# Antibody design against a DUF5615 domain protein

This site asks a binder to handle two kinds of chemistry at once. Acidic side chains sit close to hydrophobic patches and exposed backbone, so a binder must cover greasy surface without leaving polar groups stranded. The target is a DUF5615 domain-containing protein from unclassified Halobacteriales, possibly just one domain of it, and the binder is an antibody Fv. All structures here are predicted, and the outcomes are computed from their interfaces, not measured.

Target sequence: MTGRENPISVLLDENVDRQVLAYLRAEGHEGEHVVDALDTGVEDRGDIAPYARKRDHVVVTKDTDFLAMDERNHAGVFFIDDHTLTAYEIATAIIRAVDAIGDRDSLRSVVFVDNWL

Starting design: VH: QVQLLESGGKLVKPGGSLRLSCAASGFTFSDHHMIWIRQAPGKGLEWISYIYAIFGRAIYADSLMGRFTISRDNAKNSLYLQMNSLRTEDTAVYYCARGGGDPGIWIYGPAPIDHWGQGTLVTVSS VL: DIVMTQSPLSLPVTPGEPASISCRSSQSLLYSNRYTFLEWYLQKPGQSPQLLIYLVSNRFSGVPDRFSGSGSGTDFTLKISRVEAEDAGVYYCMQKSPGSITFGGGTKVEIK

The two are predicted to dock like this:
Amino acid sequence: MTGRENPISVLLDENVDRQVLAYLRAEGHEGEHVVDALDTGVEDRGDIAPYARKRDHVVVTKDTDFLAMDERNHAGVFFIDDHTLTAYEIATAIIRAVDAIGDRDSLRSVVFVDNWL
Amino acid sequence: QVQLLESGGKLVKPGGSLRLSCAASGFTFSDHHMIWIRQAPGKGLEWISYIYAIFGRAIYADSLMGRFTISRDNAKNSLYLQMNSLRTEDTAVYYCARGGGDPGIWIYGPAPIDHWGQGTLVTVSS
Amino acid sequence: DIVMTQSPLSLPVTPGEPASISCRSSQSLLYSNRYTFLEWYLQKPGQSPQLLIYLVSNRFSGVPDRFSGSGSGTDFTLKISRVEAEDAGVYYCMQKSPGSITFGGGTKVEIK
Repeated sequence: MTGRENPISVLLDENVDRQVLAYLRAEGHEGEHVVDALDTGVEDRGDIAPYARKRDHVVVTKDTDFLAMDERNHAGVFFIDDHTLTAYEIATAIIRAVDAIGDRDSLRSVVFVDNWL
Repeated sequence: QVQLLESGGKLVKPGGSLRLSCAASGFTFSDHHMIWIRQAPGKGLEWISYIYAIFGRAIYADSLMGRFTISRDNAKNSLYLQMNSLRTEDTAVYYCARGGGDPGIWIYGPAPIDHWGQGTLVTVSS
Repeated sequence: DIVMTQSPLSLPVTPGEPASISCRSSQSLLYSNRYTFLEWYLQKPGQSPQLLIYLVSNRFSGVPDRFSGSGSGTDFTLKISRVEAEDAGVYYCMQKSPGSITFGGGTKVEIK
């Protein structure tokens, strides 16, 4: 175990490379990919925000609909603006943001992944 | 004490090239976004470029159309601006600037520009 | 690009009197129903700019409480409750949005 002080749990949207989750897990974080969550037959594919909120997941997404969403409808968002970012870049930026912010409640808003590159 | 020291400004003919440097000290350089901003004589401030801390990705003002390249060397605590195809309207004082030091509370957008160098004058004239 | 328009261009002020500087953007700066990255900078004569206000209304560390920022949408204001001689200089507003940073044209505050 890495002894991670403030682990987070993420939900990767379908357009986010699974390798992001592998990098995050290597650093002591947790999560799921939406394809795996939906394949277990748990929720409607068109509405991942309630699923993420119920599980206290920060959503990792490229979808701008999450920027406009009322904060009460999710449990946090890691938003990716530059779609050319590699999985390593995305994961590294998320890890840097989590470590610098340090507080789960502050992660309930939108965090722009690109700012942590 | 945070210090940003620009250098390389000089007189250059139109069409020429010039590389500006900014030496940083007094803070952990690799934790900060870095910015170039210029000010033509008697005019206001104009953003040129912004570079992220780790991966060297950069964003440029549209008006520059690929003539300028920002870069950084985190091992040398240095920021650079390579300027090509210089024009008389590029005459300005060029400032090196730093995005704020505590990104932990910046949930959205780049941190405020909390420290500016003293500037280096570039004159483009025949 | 988002155009930032400041008024007045020049503002002569008697020491001890209030000052008010306006900044207007060509489009709403309310990003994602939540965020407005609007900042104010002061450039004193012969000096580099310095940060005064970020996120519309937050004073940067060390900035006197006579400075206050307000506004929303497209209209923003910097106020100085009692101007002091050291407040002379050019004041710039600045917006940040994805891929875009633009400054206002400046307001020169002169002490009479």

Heavy-chain residues carry the prefix H:, light-chain residues L:, and target residues none. Numbering is sequential along each chain, not an antibody scheme. Each mutant is built on and compared with the current lead, initially the starting design.

1. This mutant combines H:G104S and H:W106P in CDR-H3 with L:S100L in CDR-L3. H:W106 grazes W116, while the other two have no steady target contact. It comes out level in the prediction, and the current lead stays. H:P106 rests against W116 and makes a backbone hydrogen bond to N115, but H:Y52 loses D114, so gains and losses may cancel.

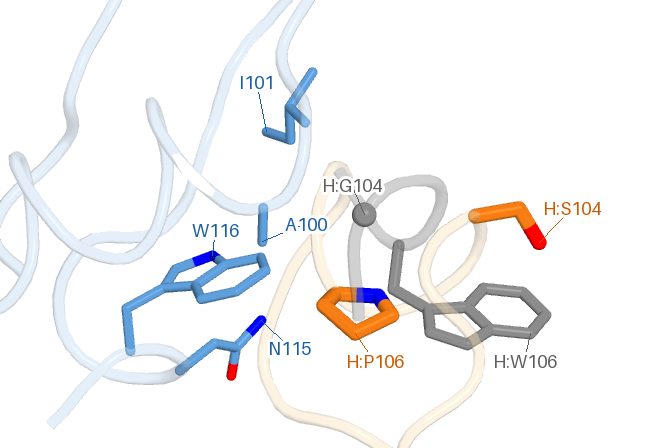
H:W106P and H:G104S near A100, I101, N115 and W116, with old side chains gray, new ones orange and target residues blue. In every panel, a dashed line is a polar contact in that particular model; the text follows the consensus of the predictions, so the two can differ.

2. L:Y35L replaces a CDR-L1 tyrosine that lies against V110 and hydrogen-bonds to its backbone. The prediction shows essentially no change. The leucine makes no lasting contact, which suggests that the tyrosine's hold on V110 is dispensable here.

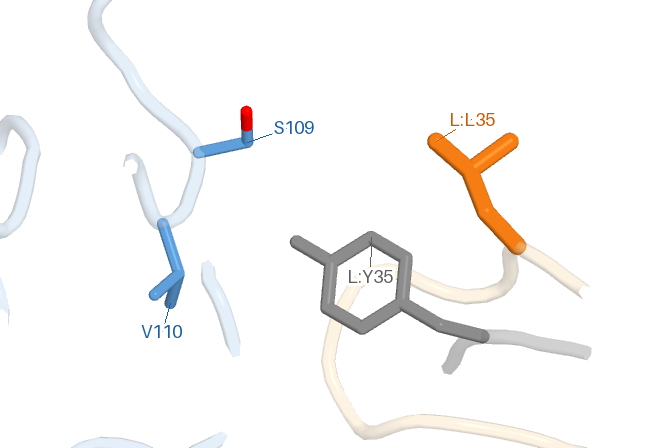
L:Y35L beside S109 and V110.

3. H:R57I changes a CDR-H2 arginine that forms salt bridges with D82 and E89, hydrogen-bonds to T84 and leans on L85 and E89. The mutant comes out far behind in the prediction. No reliable bound arrangement emerges, probably because a short hydrocarbon side chain offers the acids neither charge nor hydrogen bonds.

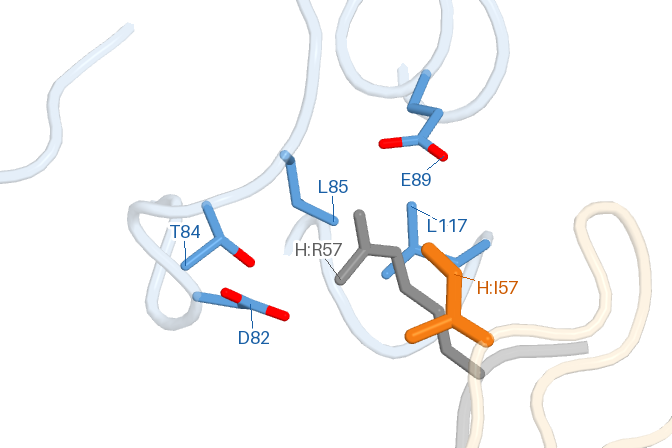
H:R57I among D82, T84, L85 and E89.

4. H:Y52K and H:F55V replace two CDR-H2 aromatics. H:Y52 touches D114 and L117, while H:F55 covers Y88, E89, T92 and L117 and shares a backbone hydrogen bond with L117. In the prediction, the pair falls far behind. The complex is too uncertain to read contacts from. Losing both rings plausibly uncovers the target's terminal leucine, though neither edit can be blamed alone.

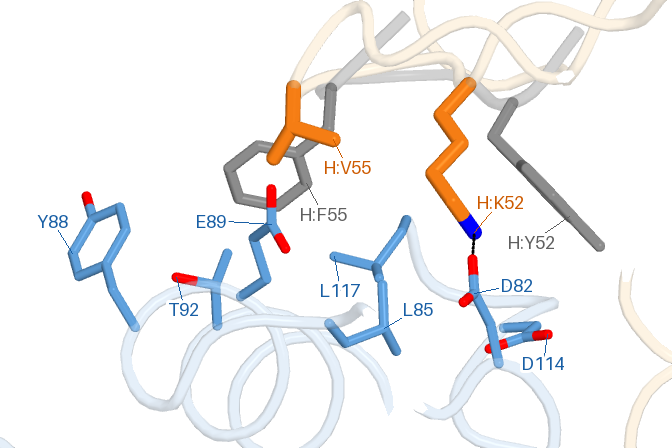
H:F55V and H:Y52K with Y88, E89, T92, D114 and L117.

5. H:Y52R is paired with H:I54G. The tyrosine contacts D114 and L117; the isoleucine contacts R96 and L117 and bonds to L117 backbone to backbone. This mutant also lands far behind in the prediction, with no trustworthy placement on the target. Glycine may loosen the loop as well as remove packing, but the arginine could contribute too.

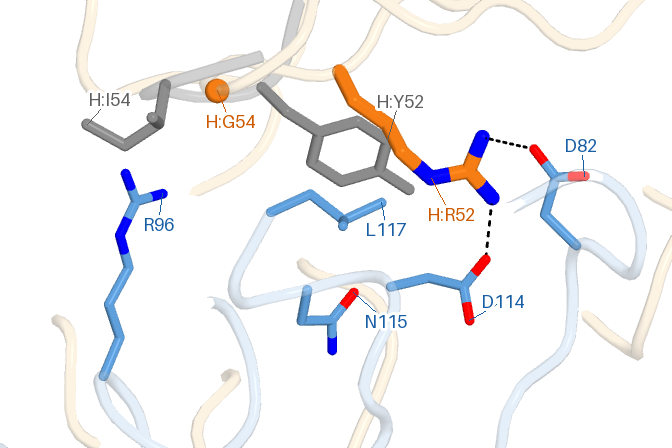
H:Y52R and H:I54G near R96, D114 and L117.

6. H:I107E puts an acid in place of a CDR-H3 isoleucine that skims S106 and the stretch from S109 to F112. The two designs come out even in the prediction. Glutamate skims the same residues, so the position is probably exposed enough to tolerate a charge.

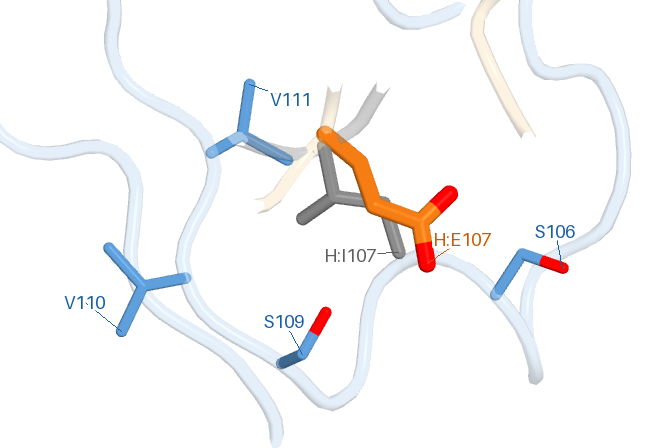
H:I107E alongside S106, S109, V110 and V111.

7. H:Y108H alters the neighboring residue, which only brushes V110 and F112. The predicted standing hardly moves. Histidine hydrogen-bonds to S109 and the V110 backbone, but such bonds may do little more than replace those to water. The current lead is kept.

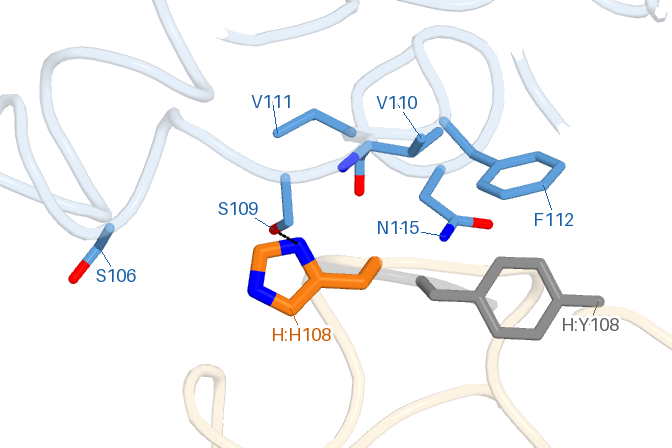
H:Y108H with S109, V110 and F112.

8. H:F55G removes the ring that spans Y88, E89, T92 and L117. It comes out behind in the prediction. Glycine holds no steady contact, and H:I54 loses its backbone bond to L117. New hydrogen bonds to D114 and N115 do not compensate, suggesting that the ring both covers the helix face and steadies its own loop.

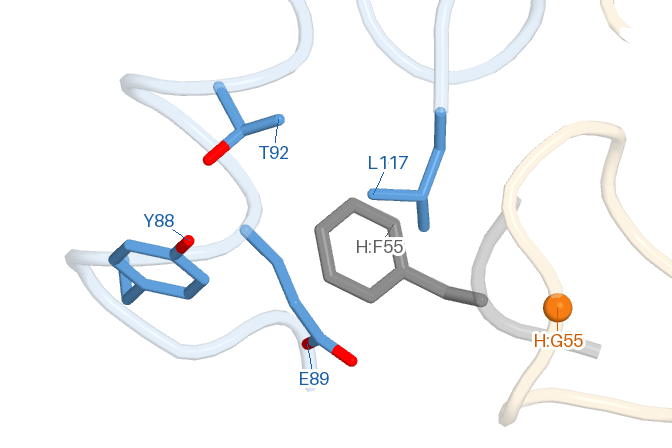
H:F55G facing Y88, E89, T92 and L117.

9. H:P103G and H:I107V shrink two CDR-H3 residues. The proline barely reaches A100 and W116, and the isoleucine lightly meets S106 and S109 through F112. The prediction is about a tie. H:V107 settles against I101, while H:G103 has no stable partner and contacts with D114 and E71 are lost elsewhere, perhaps an even trade.

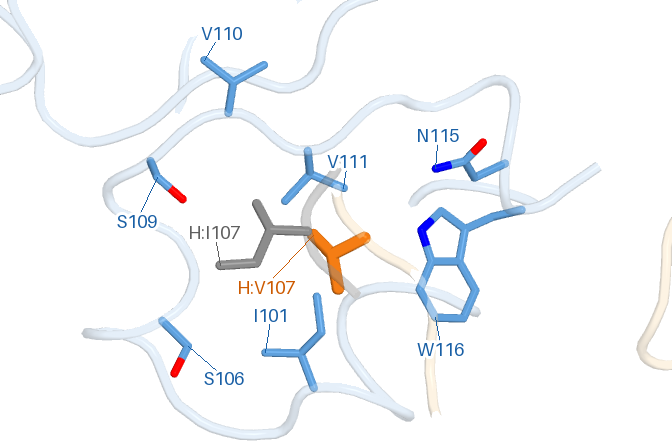
H:I107V near I101, V110, V111 and W116.

10. This mutant carries H:Y52R, H:G104V and L:Y35N. H:Y52 lies on D114 and L117, H:G104 has no steady contact, and L:Y35 holds V110. Together they come out behind in the prediction. H:R52 keeps the tyrosine's packing and forms salt bridges with D82 and D114, but H:R57 loses D82, so the arginines may compete. H:V104 stays clear of the target and L:N35 only grazes V110. No single edit is isolated as the cause.

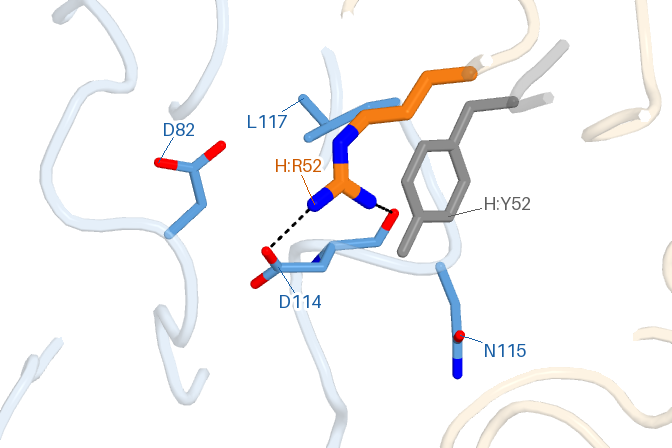
H:Y52R with D82, D114, N115 and L117.

11. H:G104S is now tested alone, at a position without a steady target partner. The mutant stays level in the prediction. Serine finds no partner either, consistent with a spot that tolerates a small side chain.

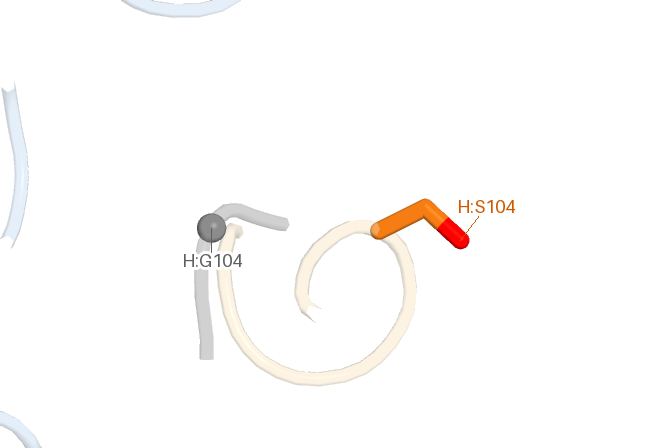
H:G104S, with the old binder laid onto the new pose and no target residue close enough to draw.

12. H:G100T replaces another CDR-H3 glycine with no steady target contact. It comes out ahead in the prediction and becomes the current lead. Threonine makes no lasting contact itself, yet L:Y31 gains F79 and a hydrogen bond to D81, and L:Y35 gains L67. Some of these appeared in level mutants too, so contacts do not fully explain the gain. A branched residue may restrain the loop.

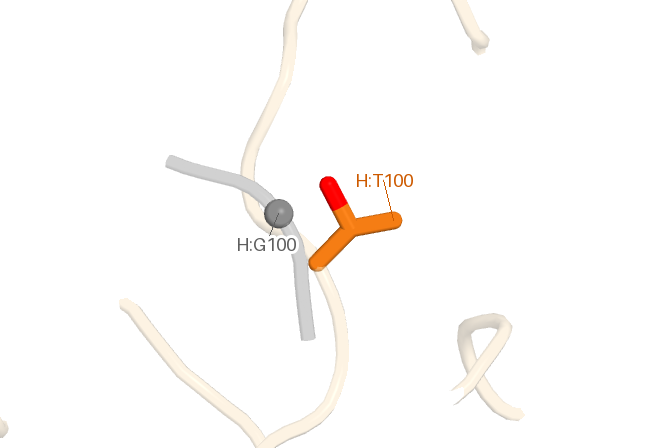
H:G100T, with no target residue near enough to draw.

13. H:R57L revisits the arginine, which in the current lead pairs with D82 and E89, hydrogen-bonds to T84 and its backbone, and touches L85. The prediction puts this mutant behind. Leucine merely brushes L85, E89 and L117. As with isoleucine, hydrocarbon seems a poor substitute for a long, charged hydrogen-bond donor.

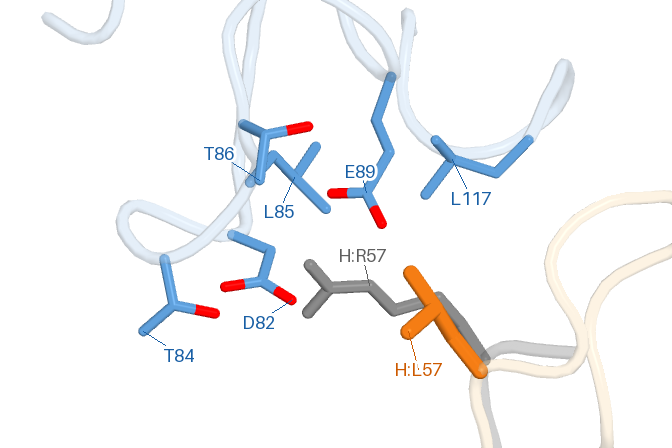
H:R57L among D82, T84, L85, E89 and L117.

14. H:W106L and H:Y108Q come with L:G99R in CDR-L3. In the current lead, H:Y108 grazes F112 and the other two lack steady contacts. The trio comes out ahead in the prediction, and all three edits are carried forward. H:L106 fits against N115 and W116 and makes a backbone hydrogen bond to N115, while H:P103 now rests on A100 and I101. H:Q108 and L:R99 make no firm contact. Leucine may let the loop sit closer than tryptophan does, but the credit belongs to the set.

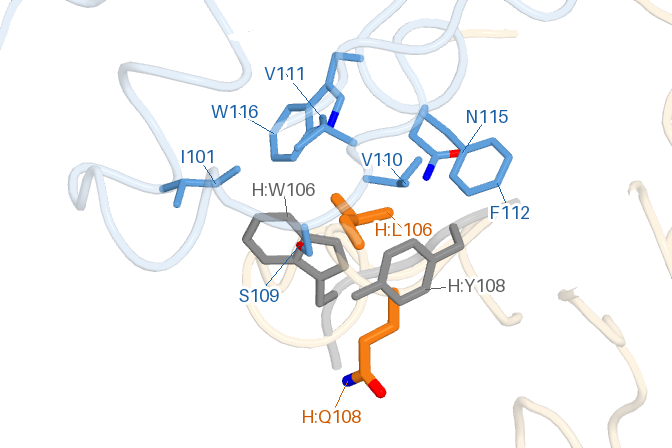
H:W106L and H:Y108Q near I101, F112, N115 and W116.

15. H:P103I and H:A111P both lie in CDR-H3, where the proline rests on A100 and I101 and the alanine just reaches N115. This mutant moves ahead in the prediction and takes over as the current lead. Both new residues keep the old partners, while L:R34 gains a hydrogen bond to the L67 backbone and H:I107 loses V111. These contacts explain little. Isoleucine may fill the hydrophobic patch better, or the new proline may stiffen the loop.

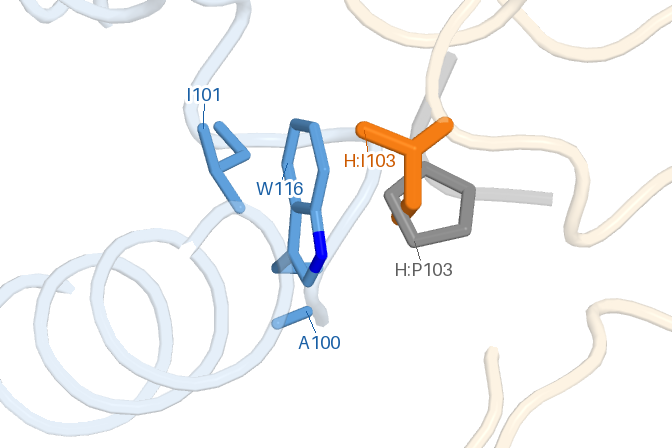
H:P103I beside A100, I101 and W116.

16. H:F55G is combined with H:L106G and the reversion H:P111A. H:F55 covers Y88, E89, T92 and L117, H:L106 holds N115 and W116, and H:P111 grazes N115. The result is far behind in the prediction. H:G106 and H:A111 both make backbone hydrogen bonds to N115, but the packing at H:55 and H:106 is gone, as is the H:I54 bond to L117. H:F55G alone was costly earlier, and the other edits may deepen the loss.

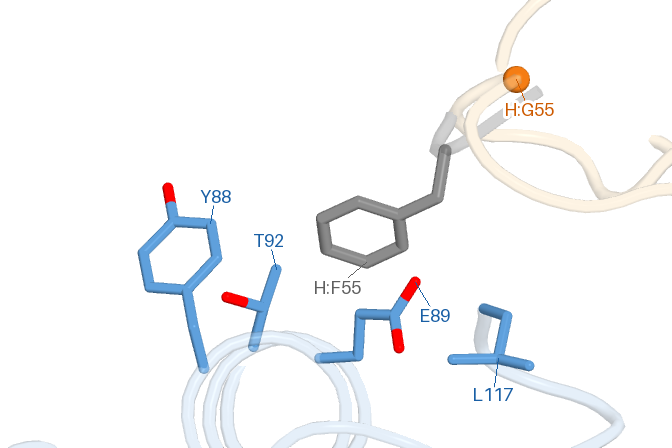
H:F55G opposite Y88, E89, T92 and L117.

17. H:I103L comes with L:N33L and L:Y35P. H:I103 sits on A100 and I101, L:N33 grazes A68, and L:Y35 lies against L67 and F112. In the prediction this mutant comes out far behind. H:L103 trades I101 for W116, L:L33 meets T64, D65 and A68, and L:P35 barely reaches F112. L:Y31 and L:S32 also release L67, and L:Y31 loses its bond to D81. Proline may distort CDR-L1, though the edits are not tested separately.

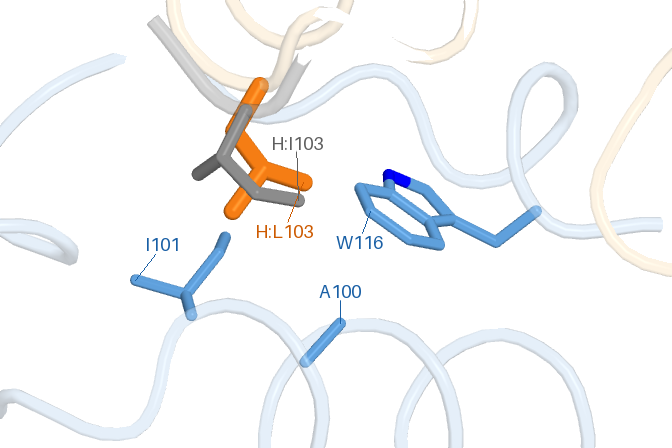
H:I103L with A100, I101 and W116.

The best design overall is mutant 15, which comes out far ahead of the start in the prediction and has a confidently modelled interface. It carries H:G100T, H:P103I, H:W106L, H:Y108Q, H:A111P and L:G99R.

Final design: VH: QVQLLESGGKLVKPGGSLRLSCAASGFTFSDHHMIWIRQAPGKGLEWISYIYAIFGRAIYADSLMGRFTISRDNAKNSLYLQMNSLRTEDTAVYYCARGTGDIGILIQGPPPIDHWGQGTLVTVSS VL: DIVMTQSPLSLPVTPGEPASISCRSSQSLLYSNRYTFLEWYLQKPGQSPQLLIYLVSNRFSGVPDRFSGSGSGTDFTLKISRVEAEDAGVYYCMQKSPRSITFGGGTKVEIK

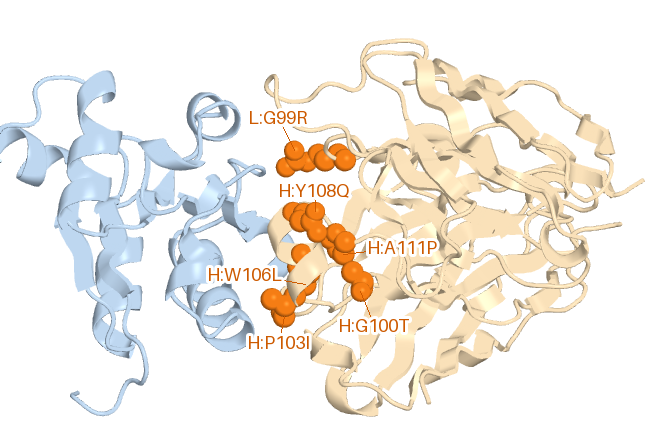
The whole final complex, with the target pale blue, the binder pale orange and side chains that differ from the start as orange spheres.

The predictions favor keeping CDR-H2 as the anchor. The clearest preferences are arginine at H:57, facing D82, T84 and E89, and a large ring at H:55, over Y88, T92 and L117. H:Y52 and H:I54 complete the hold on L117, although the evidence for them comes only from combined edits.

In CDR-H3, the predictions favor threonine over glycine at H:100, away from the target. As parts of combinations, they also favor aliphatic side chains at H:103 for A100 and I101 and at H:106 for N115 and W116, with proline at H:111. H:104, H:107 and H:108 appear tolerant. CDR-L1 covers L67 and F112 and supplies polar partners for D81 and E71.

The predictions argue against hydrocarbon at H:57 and glycine at H:55 and, less certainly, against a positive charge at H:52, glycine at H:54 or proline at L:35. Extra hydrogen bonds or salt bridges do not by themselves promise stronger predicted binding. The favored designs keep the anchor intact and refine the fit of CDR-H3 beside it.